# Minibinder mutations against a PadR domain protein

The target was the transcription regulator PadR N-terminal domain-containing protein from Clostridiaceae.

Target sequence: MDNYNLHLSSIEDIKEEEKRLHEEYKRKLSELKKIQKEKESVGQVFTKGLLPIYVLHILSIAPSNGYDIANKIGERTNGLWIPSTGGIYPLLKKLEKDEYIIGEWDDPKKKFQKVYSLTQKGIEEYESRKHLLKPKIEEALKVFKIIYKDLYK

Starting minibinder: SSGGLSPETRALIEELERAIRALFRGIERLADRMVEQDEEDEEAQDLIDSLFRRAMGLKRRLDEAEAQ

A model of the two together, with the target as the first chain:
């Protein structure tokens, strides 16, 4: 037998097959994630809009590392919103670059994770964002309440 | 305690610490790149999630080794 599966008799043939399988894996993974996004809970939809201000809120209560922040959001929302670390870490780096937070090693000898806290600039930004968001949140609550009453009275 | 650990256990602890540290530096590099590009990169987010899960798995093994 040589096979219809592309005779893999050289290193180049093997590398080409590996590339093809990798691209197929990426495509299939993309398709599955699209389906997952369509089934996301309301809390997970909020990731794009409300995560930054809610991260600032968590840090306004106590310094936290990225894992702690994700867990605290999950606990506070009773599991309805569990942000991923893939969303959390870039956000923390952006907030740090903008000087709204500052990071210190949780364990200076191990240097695994940083614990972040708000700077004074970060506190002011948080308060400003809270002020601007308040009427939008109040409006959203009114709309959801009307819809809920109309559908489930 | 760490003071009474065997040489083999100490070597394991050091290897775990190096691996965990490397995973977190990789997470940080990916996150920094995403900030510099100022765009969403779903593949980079997924990779961060994967690296973090690996780091936490190794952290659990580290905690077990340090408790022995």
């Amino acid at each position: 037998m040589d096979n219809y599966n592309l005779h893999l008799s050289s290193i180049e043939d093997i590398k080409e097959e590996e590339k093809r399988l990798h691209e197929e894996y990426k495509r299939k993974l993309s398709e599955l994630k699209k389906i997952q996004k369509e089934k996301e809970s309301v809390g997970q939809v909020f990731t794009k809009g409300l995560l930054p201000i809610y991260v600032l809120h968590i840090l306004s209560i106590a310094p936290s590392n990225g894992y702690d922040i994700a867990n605290k959001i999950g606990e506070r929302t009773n599991g309805l919103w569990i942000p991923s670390t893939g969303g959390i870490y870039p956000l923390l780096k952006k907030l740090e670059k903008d000087e709204y937070i500052i990071g210190e090693w949780d364990d200076p000898k191990k240097k695994f994770q940083k614990v972040y806290s708000l700077t004074q600039k970060g506190i002011e930004e948080y308060e400003s964002r809270k002020h601007l968001l308040k009427p939008k949140i109040e409006e959203a609550l009114k709309v959801f309440k009307i819809i809920y009453k109309d559908l489930y009275k | 305690s760490s003071g009474g650990l065997s040489p083999e256990t100490r070597a394991l602890i050091e290897e775990l610490e190096r691996a965990i540290r490397a995973l977190f530096r990789g997470i940080e590099r990916l996150a920094d790149r995403m900030v510099e590009q100022d765009e969403e990169d779903e593949e980079a987010q997924d990779l961060i999630d994967s690296l973090f899960r690996r780091a936490m798995g190794l952290k659990r093994r580290l905690d077990e080794a340090e408790a022995q």

All structures and binding effects here were model predictions, and experiments might show something different.

## Candidate 1: p.Phe24Asn

In the p.Phe24Asn variant, predicted recognition of the target was far poorer than in the running best, the starting design. Binder Phe24, on helix 1, had packed against target Phe112 and Gln113. Asparagine instead hydrogen-bonded to the backbone of target Lys111 and Phe112, while binder Arg25 lost contact with target Trp105 and Lys111. New salt bridges from binder Glu28 apparently could not make up for the lost packing.

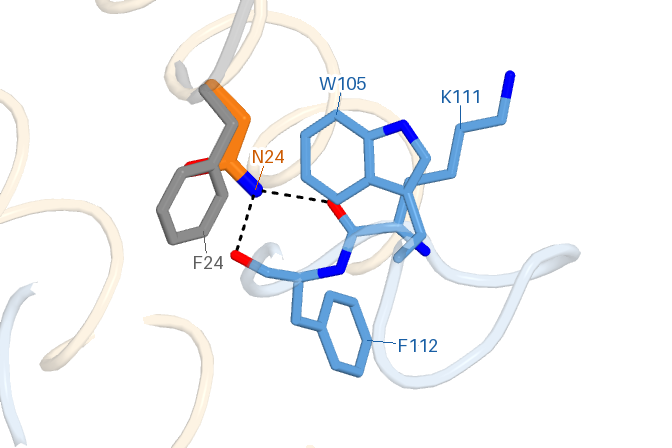
Close-up of p.Phe24Asn with target Trp105, Lys111 and Phe112, showing the old side chain in gray, the new one in orange and target residues in blue. Each close-up shows one of several predicted models, with close polar atoms joined by dashes; the text goes by what most predictions agree on, which may be fewer bonds.

## Candidate 2: p.Arg21Gln

What p.Arg21Gln produced was essentially unaltered predicted binding, so it was not kept. Like arginine, glutamine at this helix 1 position hydrogen-bonded to the backbone of target Lys110, and it also packed against target Phe112. That bond seemed to need a donor but no positive charge.

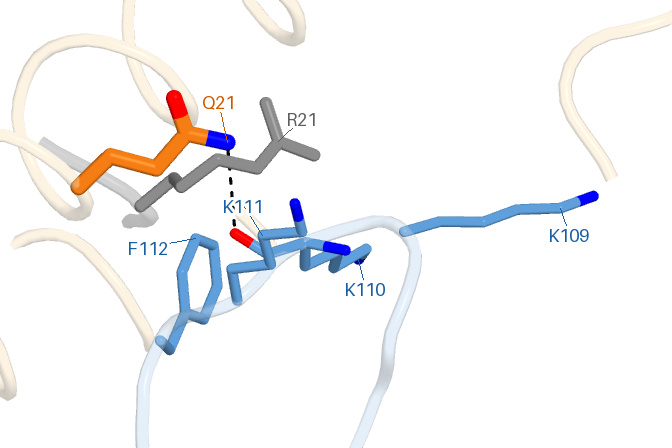
Close-up of p.Arg21Gln with target Lys109, Lys110, Lys111 and Phe112.

## Candidate 3: p.Glu28Asp/p.Lys59Met

With p.Glu28Asp/p.Lys59Met, the modelled complex was about as stable as before, and the running best stood. Binder Glu28 had rested against target Lys93; aspartate formed salt bridges with target Lys93 and Lys114 but lay near the like-charged Glu96. On helix 2, Met59 only grazed target Phe112, where lysine had packed. Binder Asp32 also lost its salt bridge to Lys93, so gains and losses may have cancelled.

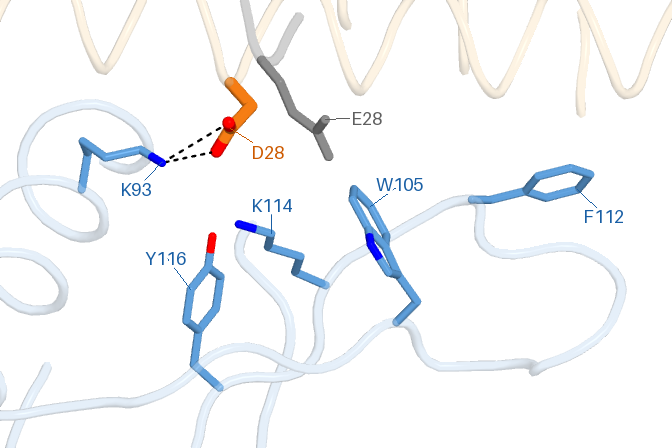
Close-up of p.Glu28Asp with target Lys93, Trp105, Phe112, Lys114 and Tyr116.

## Candidate 4: p.Ala31Leu/p.Glu66Asp

The predicted verdict on p.Ala31Leu/p.Glu66Asp was strongly destabilizing for binding. Binder Ala31 had nestled against target Tyr89, Pro90 and Lys93, and binder Glu66 had formed a salt bridge with target Lys110. The variant could not be placed reliably on the target. Leucine may have crowded a tight site, or the shorter acid may have fallen out of reach.

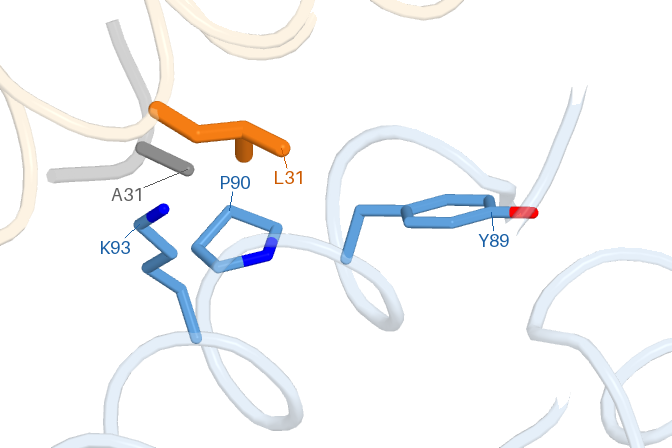
Close-up of p.Ala31Leu with target Tyr89, Pro90 and Lys93.

## Candidate 5: p.Met34Trp

With p.Met34Trp in place, predicted binding fell sharply. Tryptophan packed on target Pro90 as methionine had, but binder Glu28 and Asp32 stopped packing against target Lys93. The bulky ring may have shifted this stretch of helix 1.

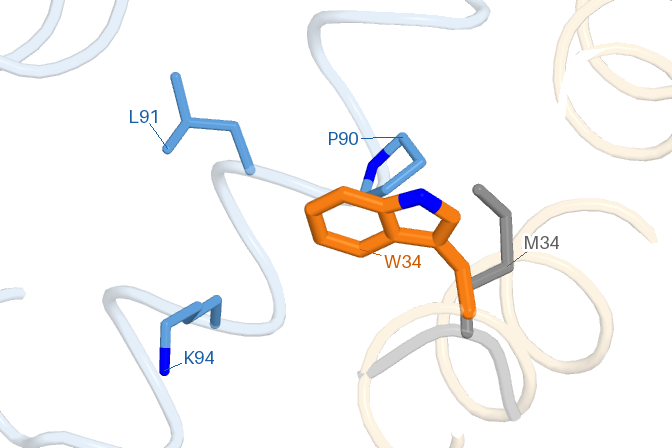
Close-up of p.Met34Trp with target Pro90, Leu91 and Lys94.

## Candidate 6: p.Glu28Val/p.Ala31Leu

In the p.Glu28Val/p.Ala31Leu variant, computed recognition was far poorer than in the running best. Both original binder residues had touched target Lys93, and the variant again gave no trustworthy binding arrangement. Leu31, shared with candidate 4, was the likelier cause, although it was not tested alone and valine also removed an acid beside a lysine.

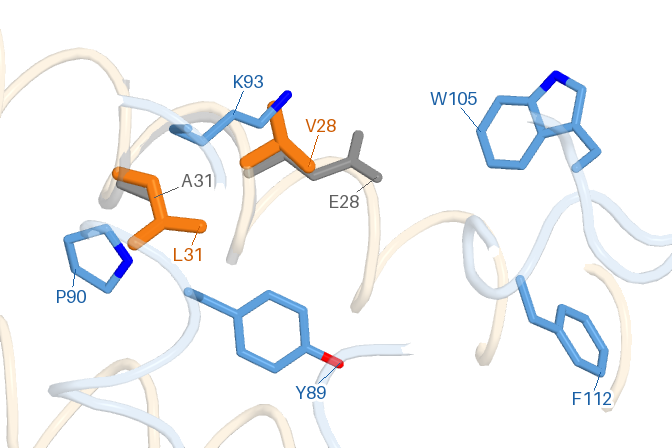
Close-up of p.Glu28Val/p.Ala31Leu, laid onto the earlier design's pose, with target Tyr89, Pro90, Lys93, Trp105 and Phe112.

## Candidate 7: p.Arg21Asp/p.Phe52His

What p.Arg21Asp/p.Phe52His produced was weaker predicted binding. Binder Asp21, normally unable to donate a side-chain hydrogen bond, lost the link to the backbone of target Lys110. On helix 2, His52 kept phenylalanine's contacts with target Tyr67, Thr85 and Tyr89. The lost bond was a plausible cause, but histidine could also have contributed.

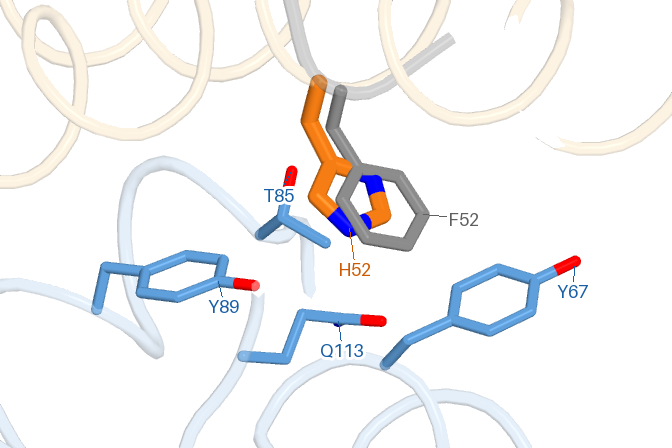
Close-up of p.Phe52His with target Tyr67, Thr85, Tyr89 and Gln113.

## Candidate 8: p.Asp49Phe/p.Phe52Asp

Once the binder acquired p.Asp49Phe/p.Phe52Asp, the modelled complex was more stable, and this became the running best. Binder Asp49 had hydrogen-bonded to target Thr85 and Gly86, whereas Phe49 merely brushed that area. One helical turn along, Asp52 gave up phenylalanine's contact with target Tyr67 but both packed against and hydrogen-bonded to target Thr85 and Tyr89. Binder Lys59 also gained a hydrogen bond to target Gln113. A carboxylate suits hydroxyl-bearing residues and may have been better placed at 52, though neither mutation was isolated.

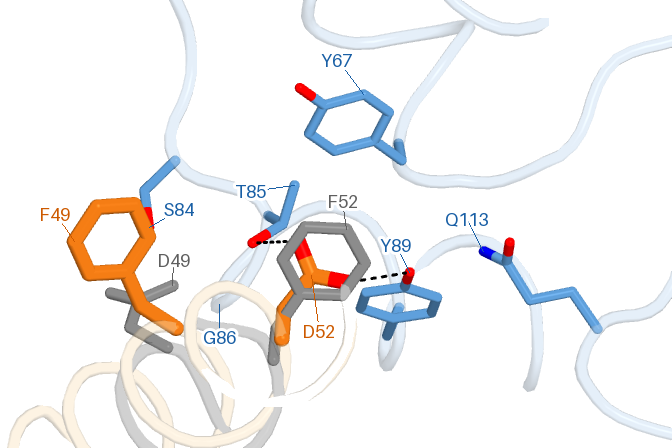
Close-up of p.Asp49Phe/p.Phe52Asp with target Tyr67, Ser84, Thr85, Gly86, Tyr89 and Gln113.

## Candidate 9: p.Ile48Leu

The computed verdict on p.Ile48Leu was destabilizing relative to the new running best. Binder Ile48, on helix 2, had packed against target Gly86, Tyr89 and Pro90; leucine no longer reached Tyr89. Since these side chains are isomers, shape probably mattered more than hydrophobicity.

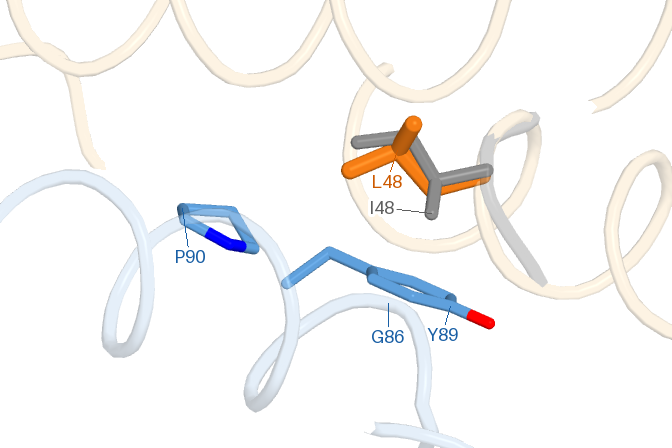
Close-up of p.Ile48Leu with target Gly86, Tyr89 and Pro90.

## Candidate 10: p.Phe49Gly/p.Asp52Phe

With p.Phe49Gly/p.Asp52Phe in place, predicted binding fell. Binder position 49 stayed marginal to the interface. Restoring Phe52 recovered packing on target Tyr67 but removed the hydrogen bonds to Thr85 and Tyr89, and binder Lys59 lost its bond to target Gln113. This fitted a useful role for Asp52, although glycine may also have weakened the helix.

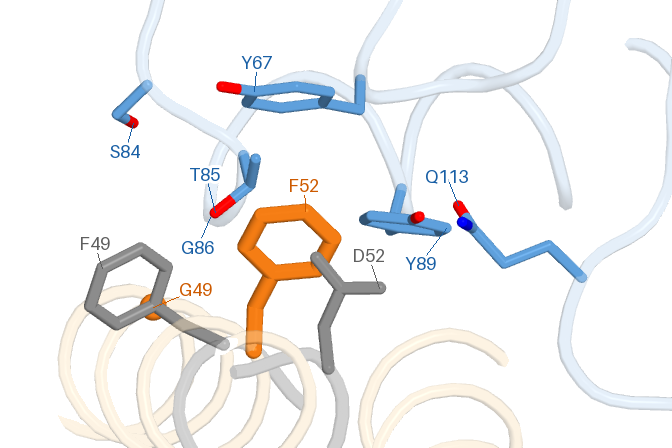
Close-up of p.Phe49Gly/p.Asp52Phe with target Tyr67, Ser84, Thr85, Gly86, Tyr89 and Gln113.

## Candidate 11: p.Met34Phe

The p.Met34Phe variant was predicted to recognize the target more poorly than the running best. Both side chains packed on target Pro90, so the contacts did not explain the loss. Together with the tryptophan result, it suggested that flexible methionine fitted better than a rigid ring.

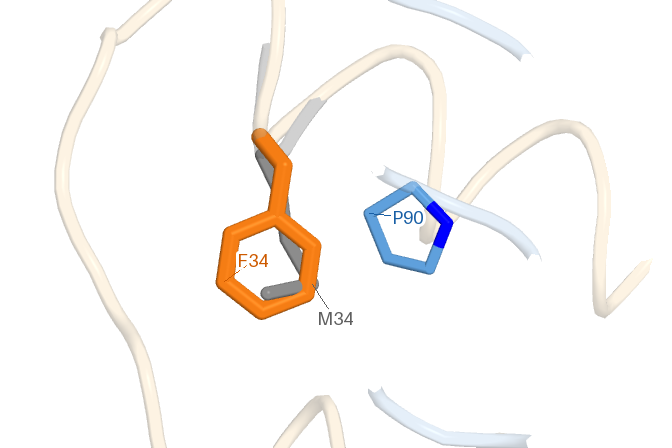
Close-up of p.Met34Phe with target Pro90.

## Candidate 12: p.Glu64Ala

What p.Glu64Ala produced was much the same predicted binding, and it was not retained. Neither glutamate nor alanine at this helix 2 position touched the target consistently.

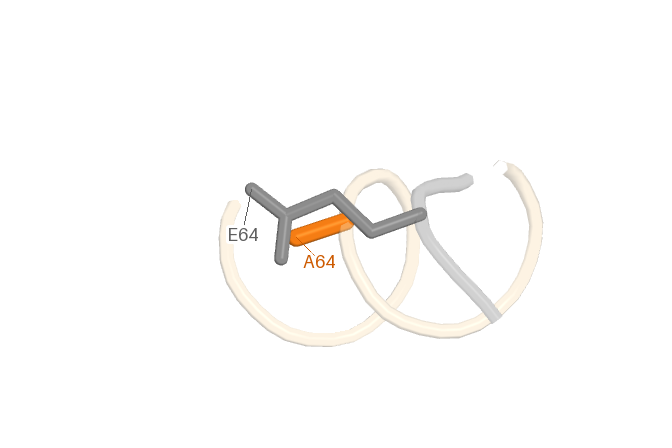
Close-up of p.Glu64Ala, with no target residue near enough to draw.

## Candidate 13: p.Glu28Lys/p.Phe49Met

With p.Glu28Lys/p.Phe49Met, the modelled complex was far less stable. Binder Lys28 put a positive charge beside target Lys93, where glutamate had packed, and binder Arg25 lost its hold on target Trp105, Lys111 and Phe112. Met49, like phenylalanine, only skimmed target Ser84, Thr85 and Gly86. Charge repulsion was the more likely explanation, though it was not isolated.

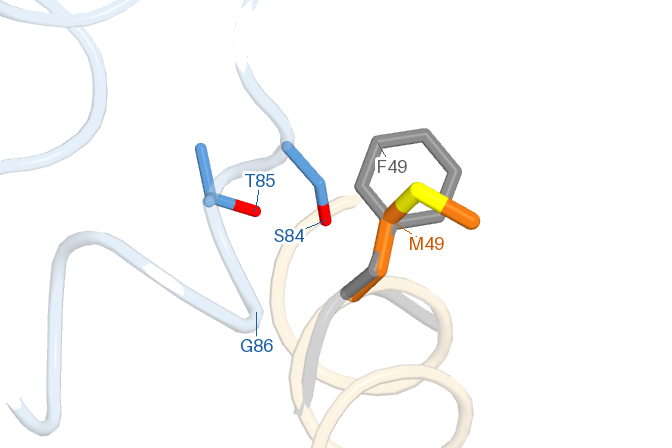
Close-up of p.Phe49Met with target Ser84, Thr85 and Gly86.

## Candidate 14: p.Asp32Ser/p.Ile48Met

The predicted verdict on p.Asp32Ser/p.Ile48Met was destabilizing. Binder Ser32 hardly reached target Lys93, giving up aspartate's salt bridge and packing. Met48 kept contact with target Gly86 and Pro90 but, like leucine, missed Tyr89. Binder Lys59 also lost its bond to target Gln113. Either mutation could have accounted for the decline.

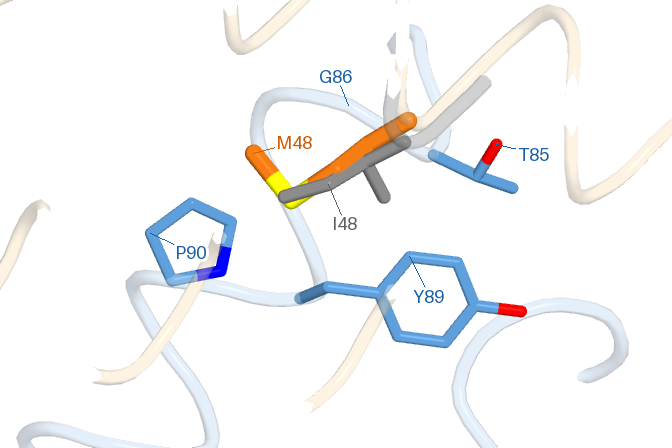
Close-up of p.Ile48Met with target Thr85, Gly86, Tyr89 and Pro90.

## Candidate 15: p.Met56Gln

With p.Met56Gln in place, predicted binding rose, and this became the running best. Binder Met56, on helix 2, had packed against target Tyr67. Glutamine, similar in length, preserved that packing and added a hydrogen bond to target Gln113. Its amide tip probably explained the gain.

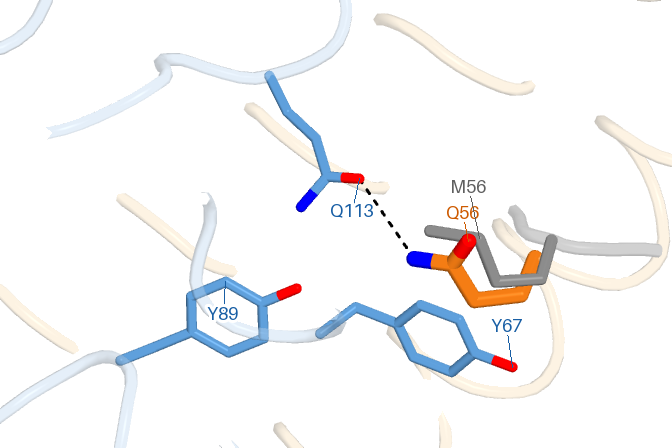
Close-up of p.Met56Gln with target Tyr67, Tyr89 and Gln113.

## Candidate 16: p.Glu28Asp/p.Gln37Glu

In the p.Glu28Asp/p.Gln37Glu variant, predicted recognition roughly equalled that of the running best, which stayed. Binder Asp28 kept the packing on target Lys93 and added a salt bridge, while position 37 made no lasting contact before or after. As in candidate 3, the shorter acid seemed tolerated without clear benefit.

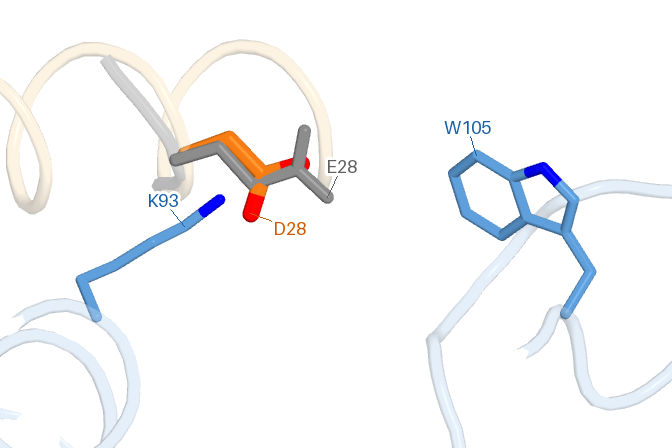
Close-up of p.Glu28Asp with target Lys93 and Trp105.

## Candidate 17: p.Lys59Met

What p.Lys59Met produced was practically unaltered predicted binding, and it was not kept. Methionine retained packing on target Phe112 but lost the hydrogen bond to Gln113, and binder Arg21 stopped packing on Phe112. Lysine's bond appeared dispensable in this design.

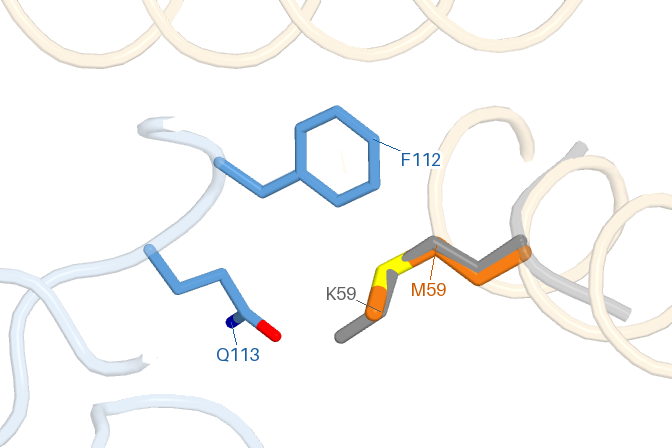
Close-up of p.Lys59Met with target Phe112 and Gln113.

## The final design

The overall best was candidate 15, carrying p.Asp49Phe/p.Phe52Asp/p.Met56Gln. Its predicted binding was far better than that of the starting design, and its interface was modelled with confidence.

Final sequence: SSGGLSPETRALIEELERAIRALFRGIERLADRMVEQDEEDEEAQDLIFSLDRRAQGLKRRLDEAEAQ

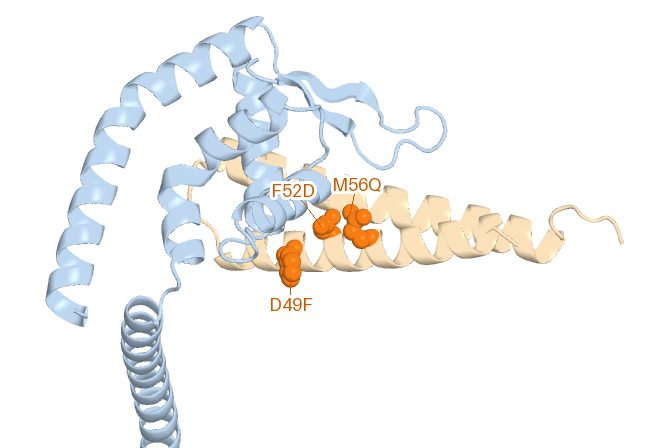
The whole final complex, with the target in pale blue, the binder in pale orange and side chains that differ from the start as orange spheres.

## What the target wanted from a binder

Around target Phe112, the predictions favored aromatic packing from binder Phe24, within a patch that included Ile20, Lys59 and Leu62. Binder Arg25 held target Trp105 and the loop backbone, and either arginine or glutamine at 21 supplied a hydrogen-bond donor.

At target Tyr89 and Pro90, the predictions favored a close fit from small binder Ala31, flexible Met34 and branched Ile48. Beside target Lys93, they favored acids at binder positions 28 and 32. On helix 2, they favored polar side chains that also packed: Asp52, introduced with Phe49, against target Thr85 and Tyr89, and Gln56 against target Tyr67 and Gln113.

The mutations to avoid, by these predictions, were asparagine at 24, aromatic rings at 34 and leucine at 48. Leucine at 31, lysine at 28 and aspartate at 21 were also suspect, on evidence from paired mutations only.